# Side-chain replacements in a minibinder against an Achromobacter DUF4240 protein

The target was a DUF4240 domain-containing protein from Achromobacter.

Target sequence: MEINEYWELVEKARKSVDDPADAHAVAESLKEIIKTMDLESIKGAANAYTQLTRAAYNLQLWGAAYVINGGCSDDGFDYFIGWLIGQGKKTYEKALADPDWLAKVEVEADEAYCEDMLSVATQAYEELTGGYPTGLTVFPLPELGPIWDFDDAKEMRRRYPKLYEKFM

Starting minibinder: RPPTEGYTKLAEEPVDDSGRTVVLYRSETGEFLVRDADGRFYPARYLIRALRKYFEAIREAKAQ

In silico complex, binder last:
């Protein structure tokens, strides 16, 4: 499945819910949309989601999640990326280009996460077949860039001035 | 066998003029290892825990 095809599914889900900012509602709608597809296309959606998570897997975006959510474990970052994908293509692309831009997104402190998004396609597959999909593409985690101390208030304020002002 | 076998150095910080350093390592499977200024090793499965240990060890060594 092409990445733009996946974004079309996400946009369809977002238009189907009362509050498209509610990533949990979007995830549930997206699962029902994906369940209408053939099994190979469902696997393609799982691969597209994972590919998007790898493109977002960097320390700059993780630091932004750390400010918004008041800390962010490795699992917490996976859930943050799920929430971000649920916000749609435009928000996702703007956040990757400039994580501090997320200060403009309406979200409450410690609410920028959605675990349900991680398993939408695989749960759709399991609900239709009774089994977990095999033969999914492996997307390795990217190399990490230069590190800094996420607990250093001066460093985090320097890197995320708008988010820090809003959430700290 | 050295505790660092299968790891690559991700970061290293000198903590004084004696040549002591604190080091952060990462394995190919994504695990982390911190060596403090006294040469003690602390494994961590998760990046954030490894980062916290790395910077904590630096602060402790520089405070001595």

All structures and outcomes here are computed predictions, and none was measured in a laboratory.

1. F32H/L47M/R52E/F55I ranked far lower than the starting design, and the variant could not be placed reliably. In the binder's helix, L47 had rested against target W62 and L144, R52 had bonded to target Y66 and D151, and F55 had covered target I147, W148 and D149. F32, on strand 3, had no lasting contact. Glutamate near D151 may have been repelled, but the replacements cannot be judged separately.

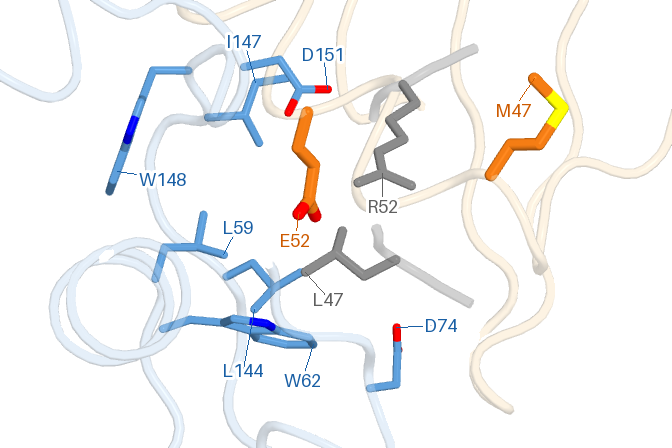
L47M and R52E laid onto the earlier pose near target W62, L144 and D151, with old side chains gray, new ones orange and target residues blue. Here and below, any dashes link polar atoms that lie close in one sampled model; only those that persist from model to model count as bonds in the text.

2. Y46L/R52E also ranked far lower, with no dependable binding position. Binder Y46, in the loop before the helix, had lain against target D74. Losing its ring could have mattered, as could turning the salt bridge between binder R52 and target D151 into a meeting of like charges.

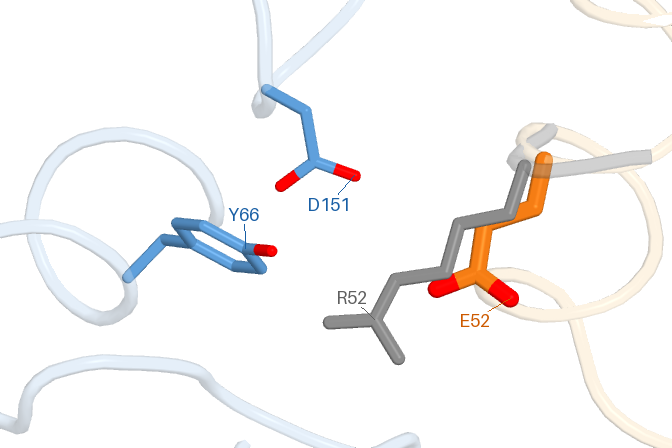
R52E beside target Y66 and D151.

3. With E13R/I48M, predicted binding was much stronger, and this variant became the working design. Like isoleucine, M48 in the binder's helix nestled against target W62, Y66 and F150 and hydrogen-bonded through its backbone to D74. Its flexible, unbranched side chain may fit that aromatic pocket better. On strand 1, R13 grazed target I147, where glutamate had made no lasting contact. Binder R52 lost its hydrogen bond to target Y66.

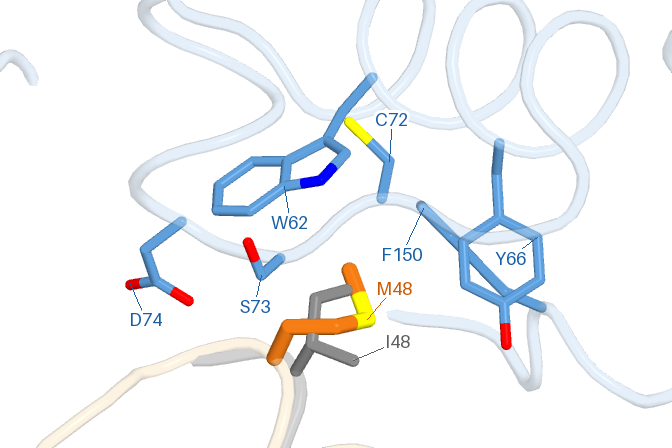
I48M among target W62, Y66, D74 and F150.

4. L24W/R59A was computed to be highly unfavorable and left the binder's placement uncertain. L24, on binder strand 2, had only brushed target I147, and tryptophan may have been too bulky there. Alanine at helix position 59 could not maintain arginine's salt bridge to target D149. Either change could have been responsible.

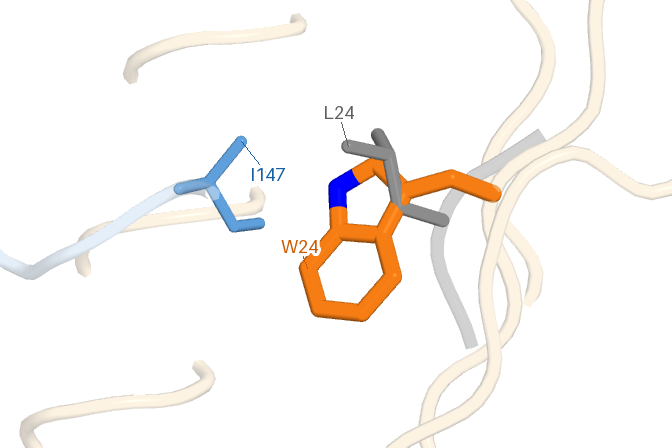
L24W laid onto the earlier pose beside target I147.

5. M48S/R52D was expected to be a much weaker binder, and no convincing complex emerged. Serine is small and polar, a poor substitute for methionine among target W62, Y66 and F150. Aspartate put a negative charge where binder R52 had paired with target D151. Both plausibly contributed.

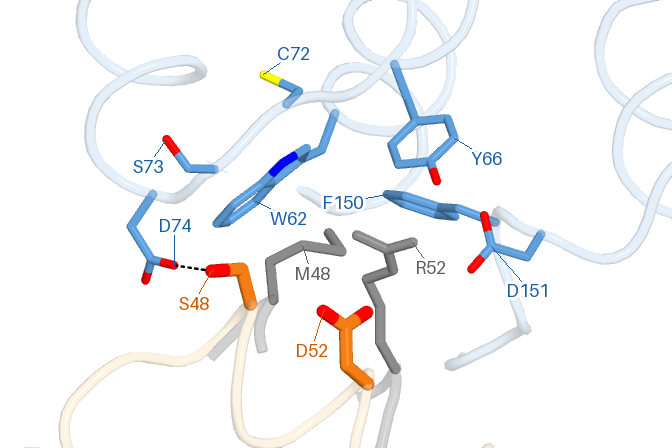
M48S and R52D near target W62, Y66, F150 and D151.

6. P3R/Y46L/M48I/R52E ranked far below the working design, without a trustworthy pose. Binder P3, in a loop, had made no regular contact. The other replacements removed the tyrosine beside target D74, returned isoleucine to the aromatic pocket and reversed the charge facing target D151, so several explanations remained open.

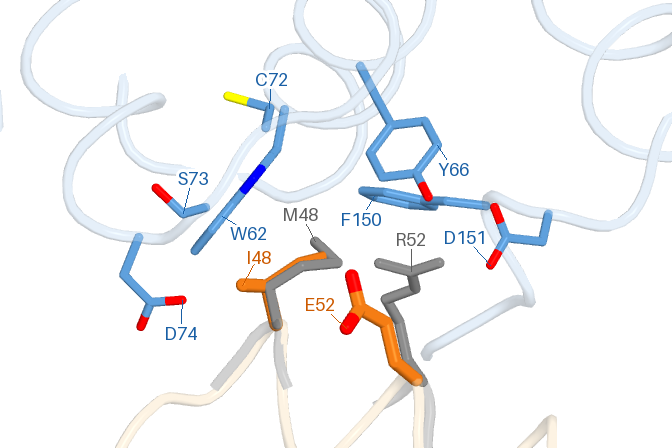
M48I and R52E near target W62, Y66, F150 and D151.

7. Y46L/M48E was predicted to bind far more weakly. Binder L46 still met target D74, as tyrosine had. E48 kept the backbone hydrogen bond to D74 but left target W62, Y66 and F150 for S73, with its carboxylate close to that of D74. The vacated pocket and charge repulsion offered the likeliest explanation.

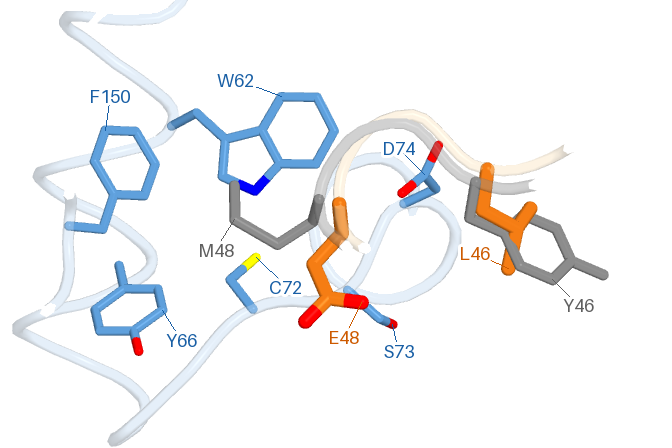
M48E and Y46L near target W62, Y66, S73, D74 and F150.

8. A11N/L51F/R52A/F55L ranked much lower, and the model found no reliable arrangement. Binder A11 on strand 1 and L51 and F55 in the helix had all leaned on target I147. Reshaping them together may have spoiled the fit around that loop, while A52 could not form a salt bridge to target D151.

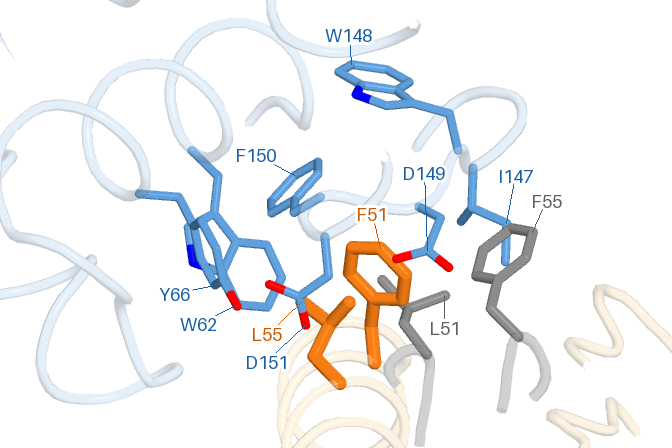
L51F and F55L near target I147, W148 and D149.

9. Predicted binding was far weaker for A11L/V23T/M48V/R52A, which adopted a different pose. Binder L11 reached beyond target I147 to W148 and D149. V48 lay against target Y57, W62 and L144, giving up Y66, F150 and the bond to D74, while A52 sat by W62, S73 and D74 instead of D151. Position 23, on strand 2, stayed out of contact. The new contacts evidently did not make up for the old.

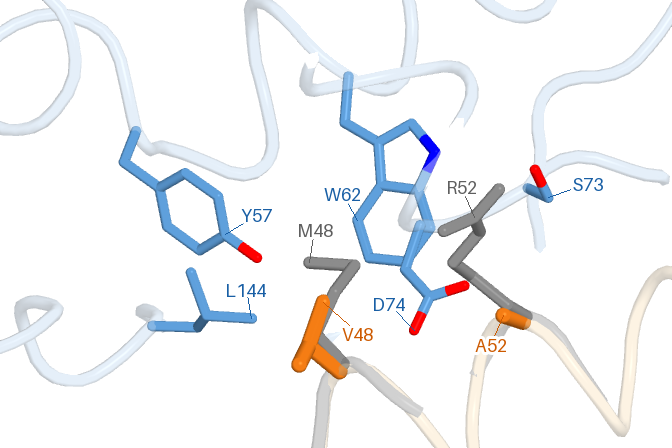
M48V and R52A near target Y57, W62, S73, D74 and L144, with the old binder laid onto the new pose.

10. T4E/T29L/M48I/L51I was computed to be strongly unfavorable. Binder loop positions 4 and 29 made no lasting contact before or after, I51 met target I147 as leucine had, and R52 regained its bond to target Y66. I48 still occupied the aromatic pocket but lacked the backbone hydrogen bond to target D74. Branching near the backbone may have seated this part of the helix less well.

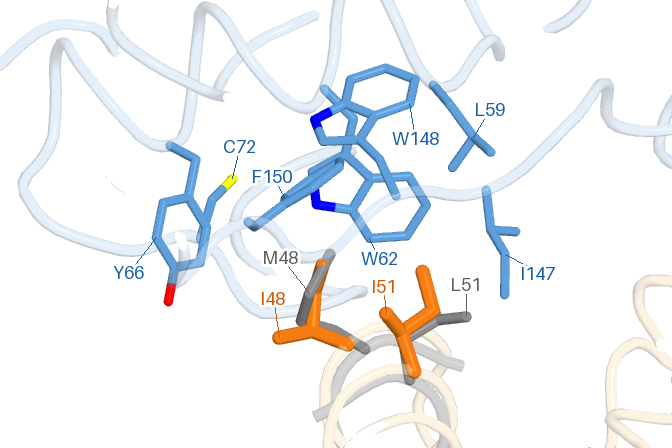
M48I and L51I near target W62, Y66, I147 and F150.

11. R13E/R52I ranked about level with the working design, which was retained. Binder E13 lost the slight contact with target I147, I52 only skimmed target Y66 and D151, and M48 added a contact with target S73. The salt bridge at 52 thus appeared dispensable here. Because glutamate was back at 13, the result also pointed to I48M as the main source of the gain in variant 3.

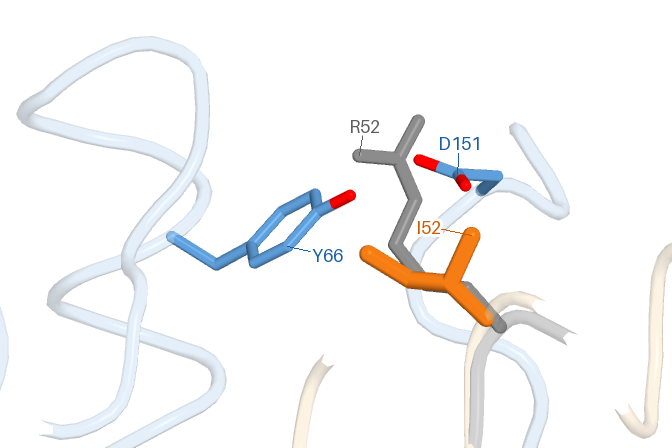
R52I beside target Y66 and D151.

12. L24M/F55Y was predicted to bind much more weakly. Binder M24 brushed target I147 as leucine had, and Y55 covered I147, W148 and D149 as phenylalanine had. Binder M48 and R52 even gained contacts with target S73 and Y66, respectively. Burying the new hydroxyl may have been costly, but the contacts did not explain the drop.

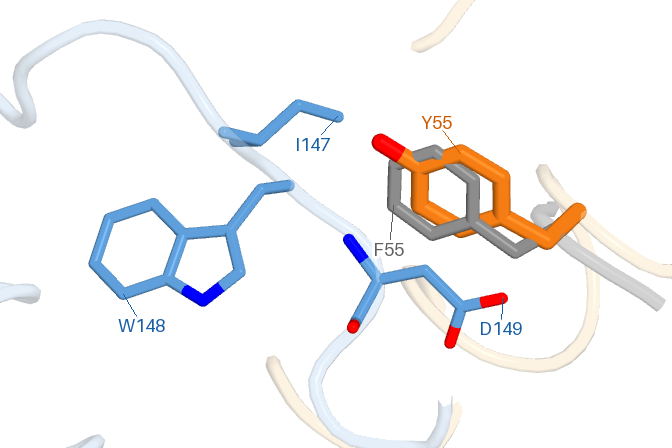
F55Y against target I147, W148 and D149.

13. A11D/R52K ranked higher and became the working design. Binder D11 stayed against target I147, while K52 kept the salt bridge to target D151 and added a hydrogen bond to Y66. Binder R13 now hydrogen-bonded to the backbone of target I147, and R26, on strand 2, met target L141 and bonded to the backbone of P142. Binder L51 and Y54 loosened against I147. The gain may have come from these new polar contacts, though neither replacement was tested alone.

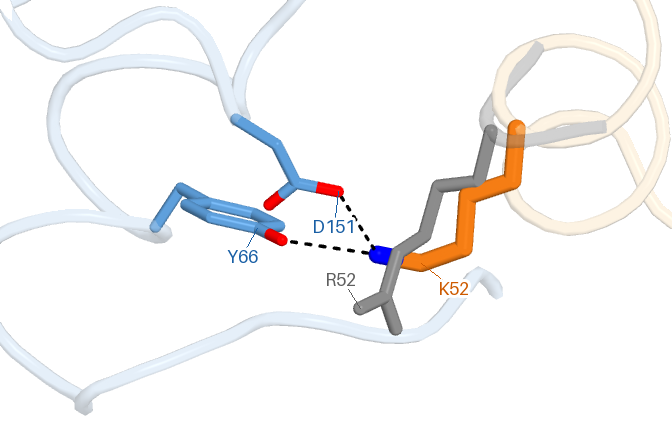
R52K beside target Y66 and D151.

14. T4E/T29L/R49D/L51I left predicted binding essentially unchanged and was not kept. Binder positions 4 and 49, the latter in the helix, remained out of contact, and 29 lost a faint touch on target L141. I51 pressed more firmly on target I147. Binder K52 leaned on target Y66 but lost its salt bridge, and R26 released target L141 and P142. Since this variant shared every replacement in variant 10 except M48I, that edit looked the likely cause of the earlier drop, although the backgrounds differed.

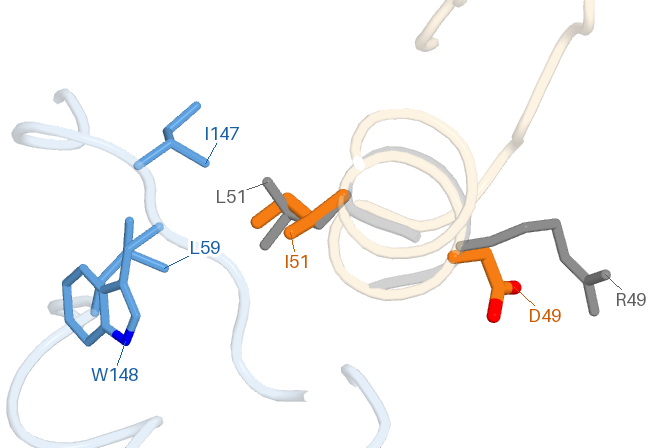
L51I and R49D with target L59, I147 and W148.

15. K52M/Y54T was expected to be a weaker binder. Uncharged M52 only grazed target D151, losing lysine's salt bridge and its bond to Y66. At helix position 54, threonine brushed target I147 as tyrosine had. Binder L24 and L51 closed in on I147, while R26 lost its contact with target L141. The missing polar bonds may have counted, but variant 11 had tolerated a nonpolar residue at 52, so Y54T could share the blame.

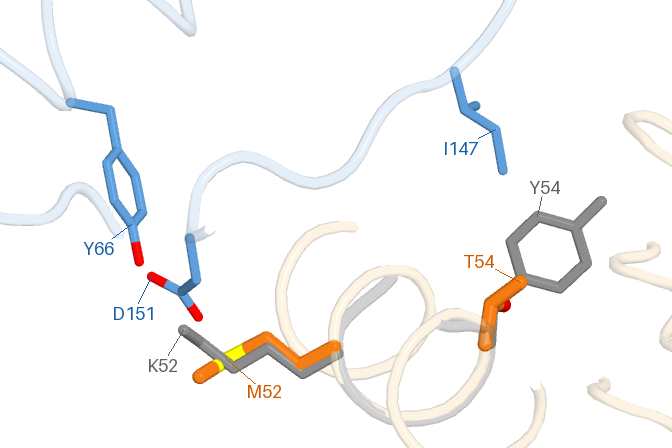
K52M and Y54T near target Y66, I147 and D151.

16. L24I/Y25F/F41Y/A44F was computed to be favorable and was carried forward as the working design. Binder I24 touched target I147 as lightly as leucine had. Position 25 on strand 2 and positions 41 and 44 on strand 4 had no lasting target contact before or after. Binder L51 settled back against I147, perhaps because packing within the binder had shifted, so any benefit seemed indirect.

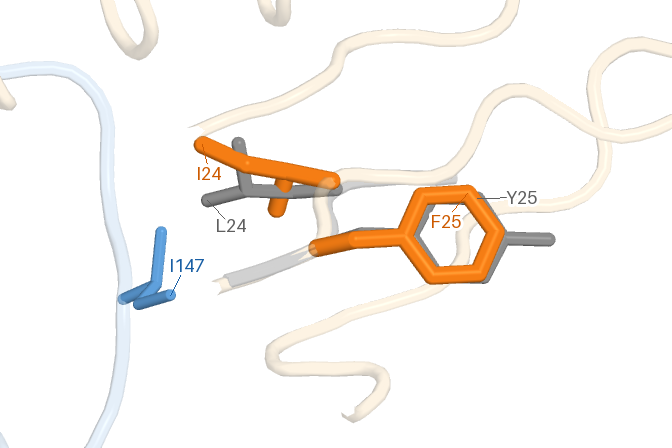
L24I and Y25F with target I147.

17. R13T/R26Q ranked far lower. Binder T13 lost the hydrogen bond to the backbone of target I147, and Q26 lost both L141 and the bond to P142, although binder Y54 gained a firmer contact with I147. Arginine's long reach suits exposed backbone carbonyls, which the shorter, neutral side chains probably could not engage. Each position had lost its contacts without penalty in variant 11 or 14, so their combined loss may have mattered.

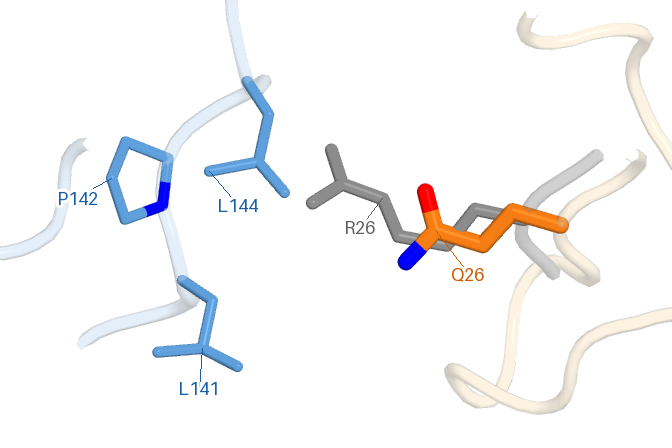
R26Q near target L141, P142 and L144.

Variant 16 was the best design overall. It combined E13R/I48M, A11D/R52K and L24I/Y25F/F41Y/A44F, ranked far above the start and had a confidently modelled interface.

Final minibinder: RPPTEGYTKLDERPVDDSGRTVVIFRSETGEFLVRDADGRYYPFRYLMRALKKYFEAIREAKAQ

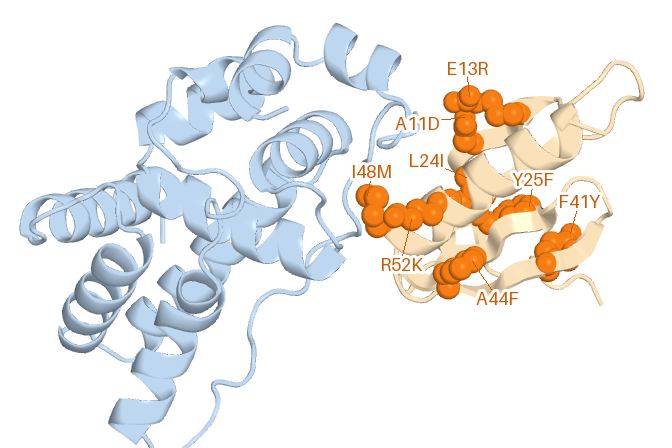
The final complex, with the target pale blue, the binder pale orange and side chains that differ from the start as orange spheres.

Against this target, the predictions favored a hydrophobic helix face, led by methionine at binder position 48 against target W62 and F150. Every variant with a branched, small or acidic replacement for M48 ranked far lower, though always alongside other edits. Binder L47 covered target W62 and L144, the backbones of 47 and 48 bonded to target D74, and Y46 lay beside it. Around target I147, the predictions favored leucine or isoleucine at binder 51, phenylalanine at 55 and a compact residue such as aspartate at 11.

They also favored long, basic side chains along the target's loop, with binder R13 and R26 reaching the backbone of I147 and P142, and R59 pairing with D149. Lysine was retained at 52, although it was not among the final model's steady contacts and isoleucine had been tolerated there. The changes to avoid, on these predictions, were acidic residues at binder 48 or 52, near target D74 and D151, and shortening R13 and R26 together.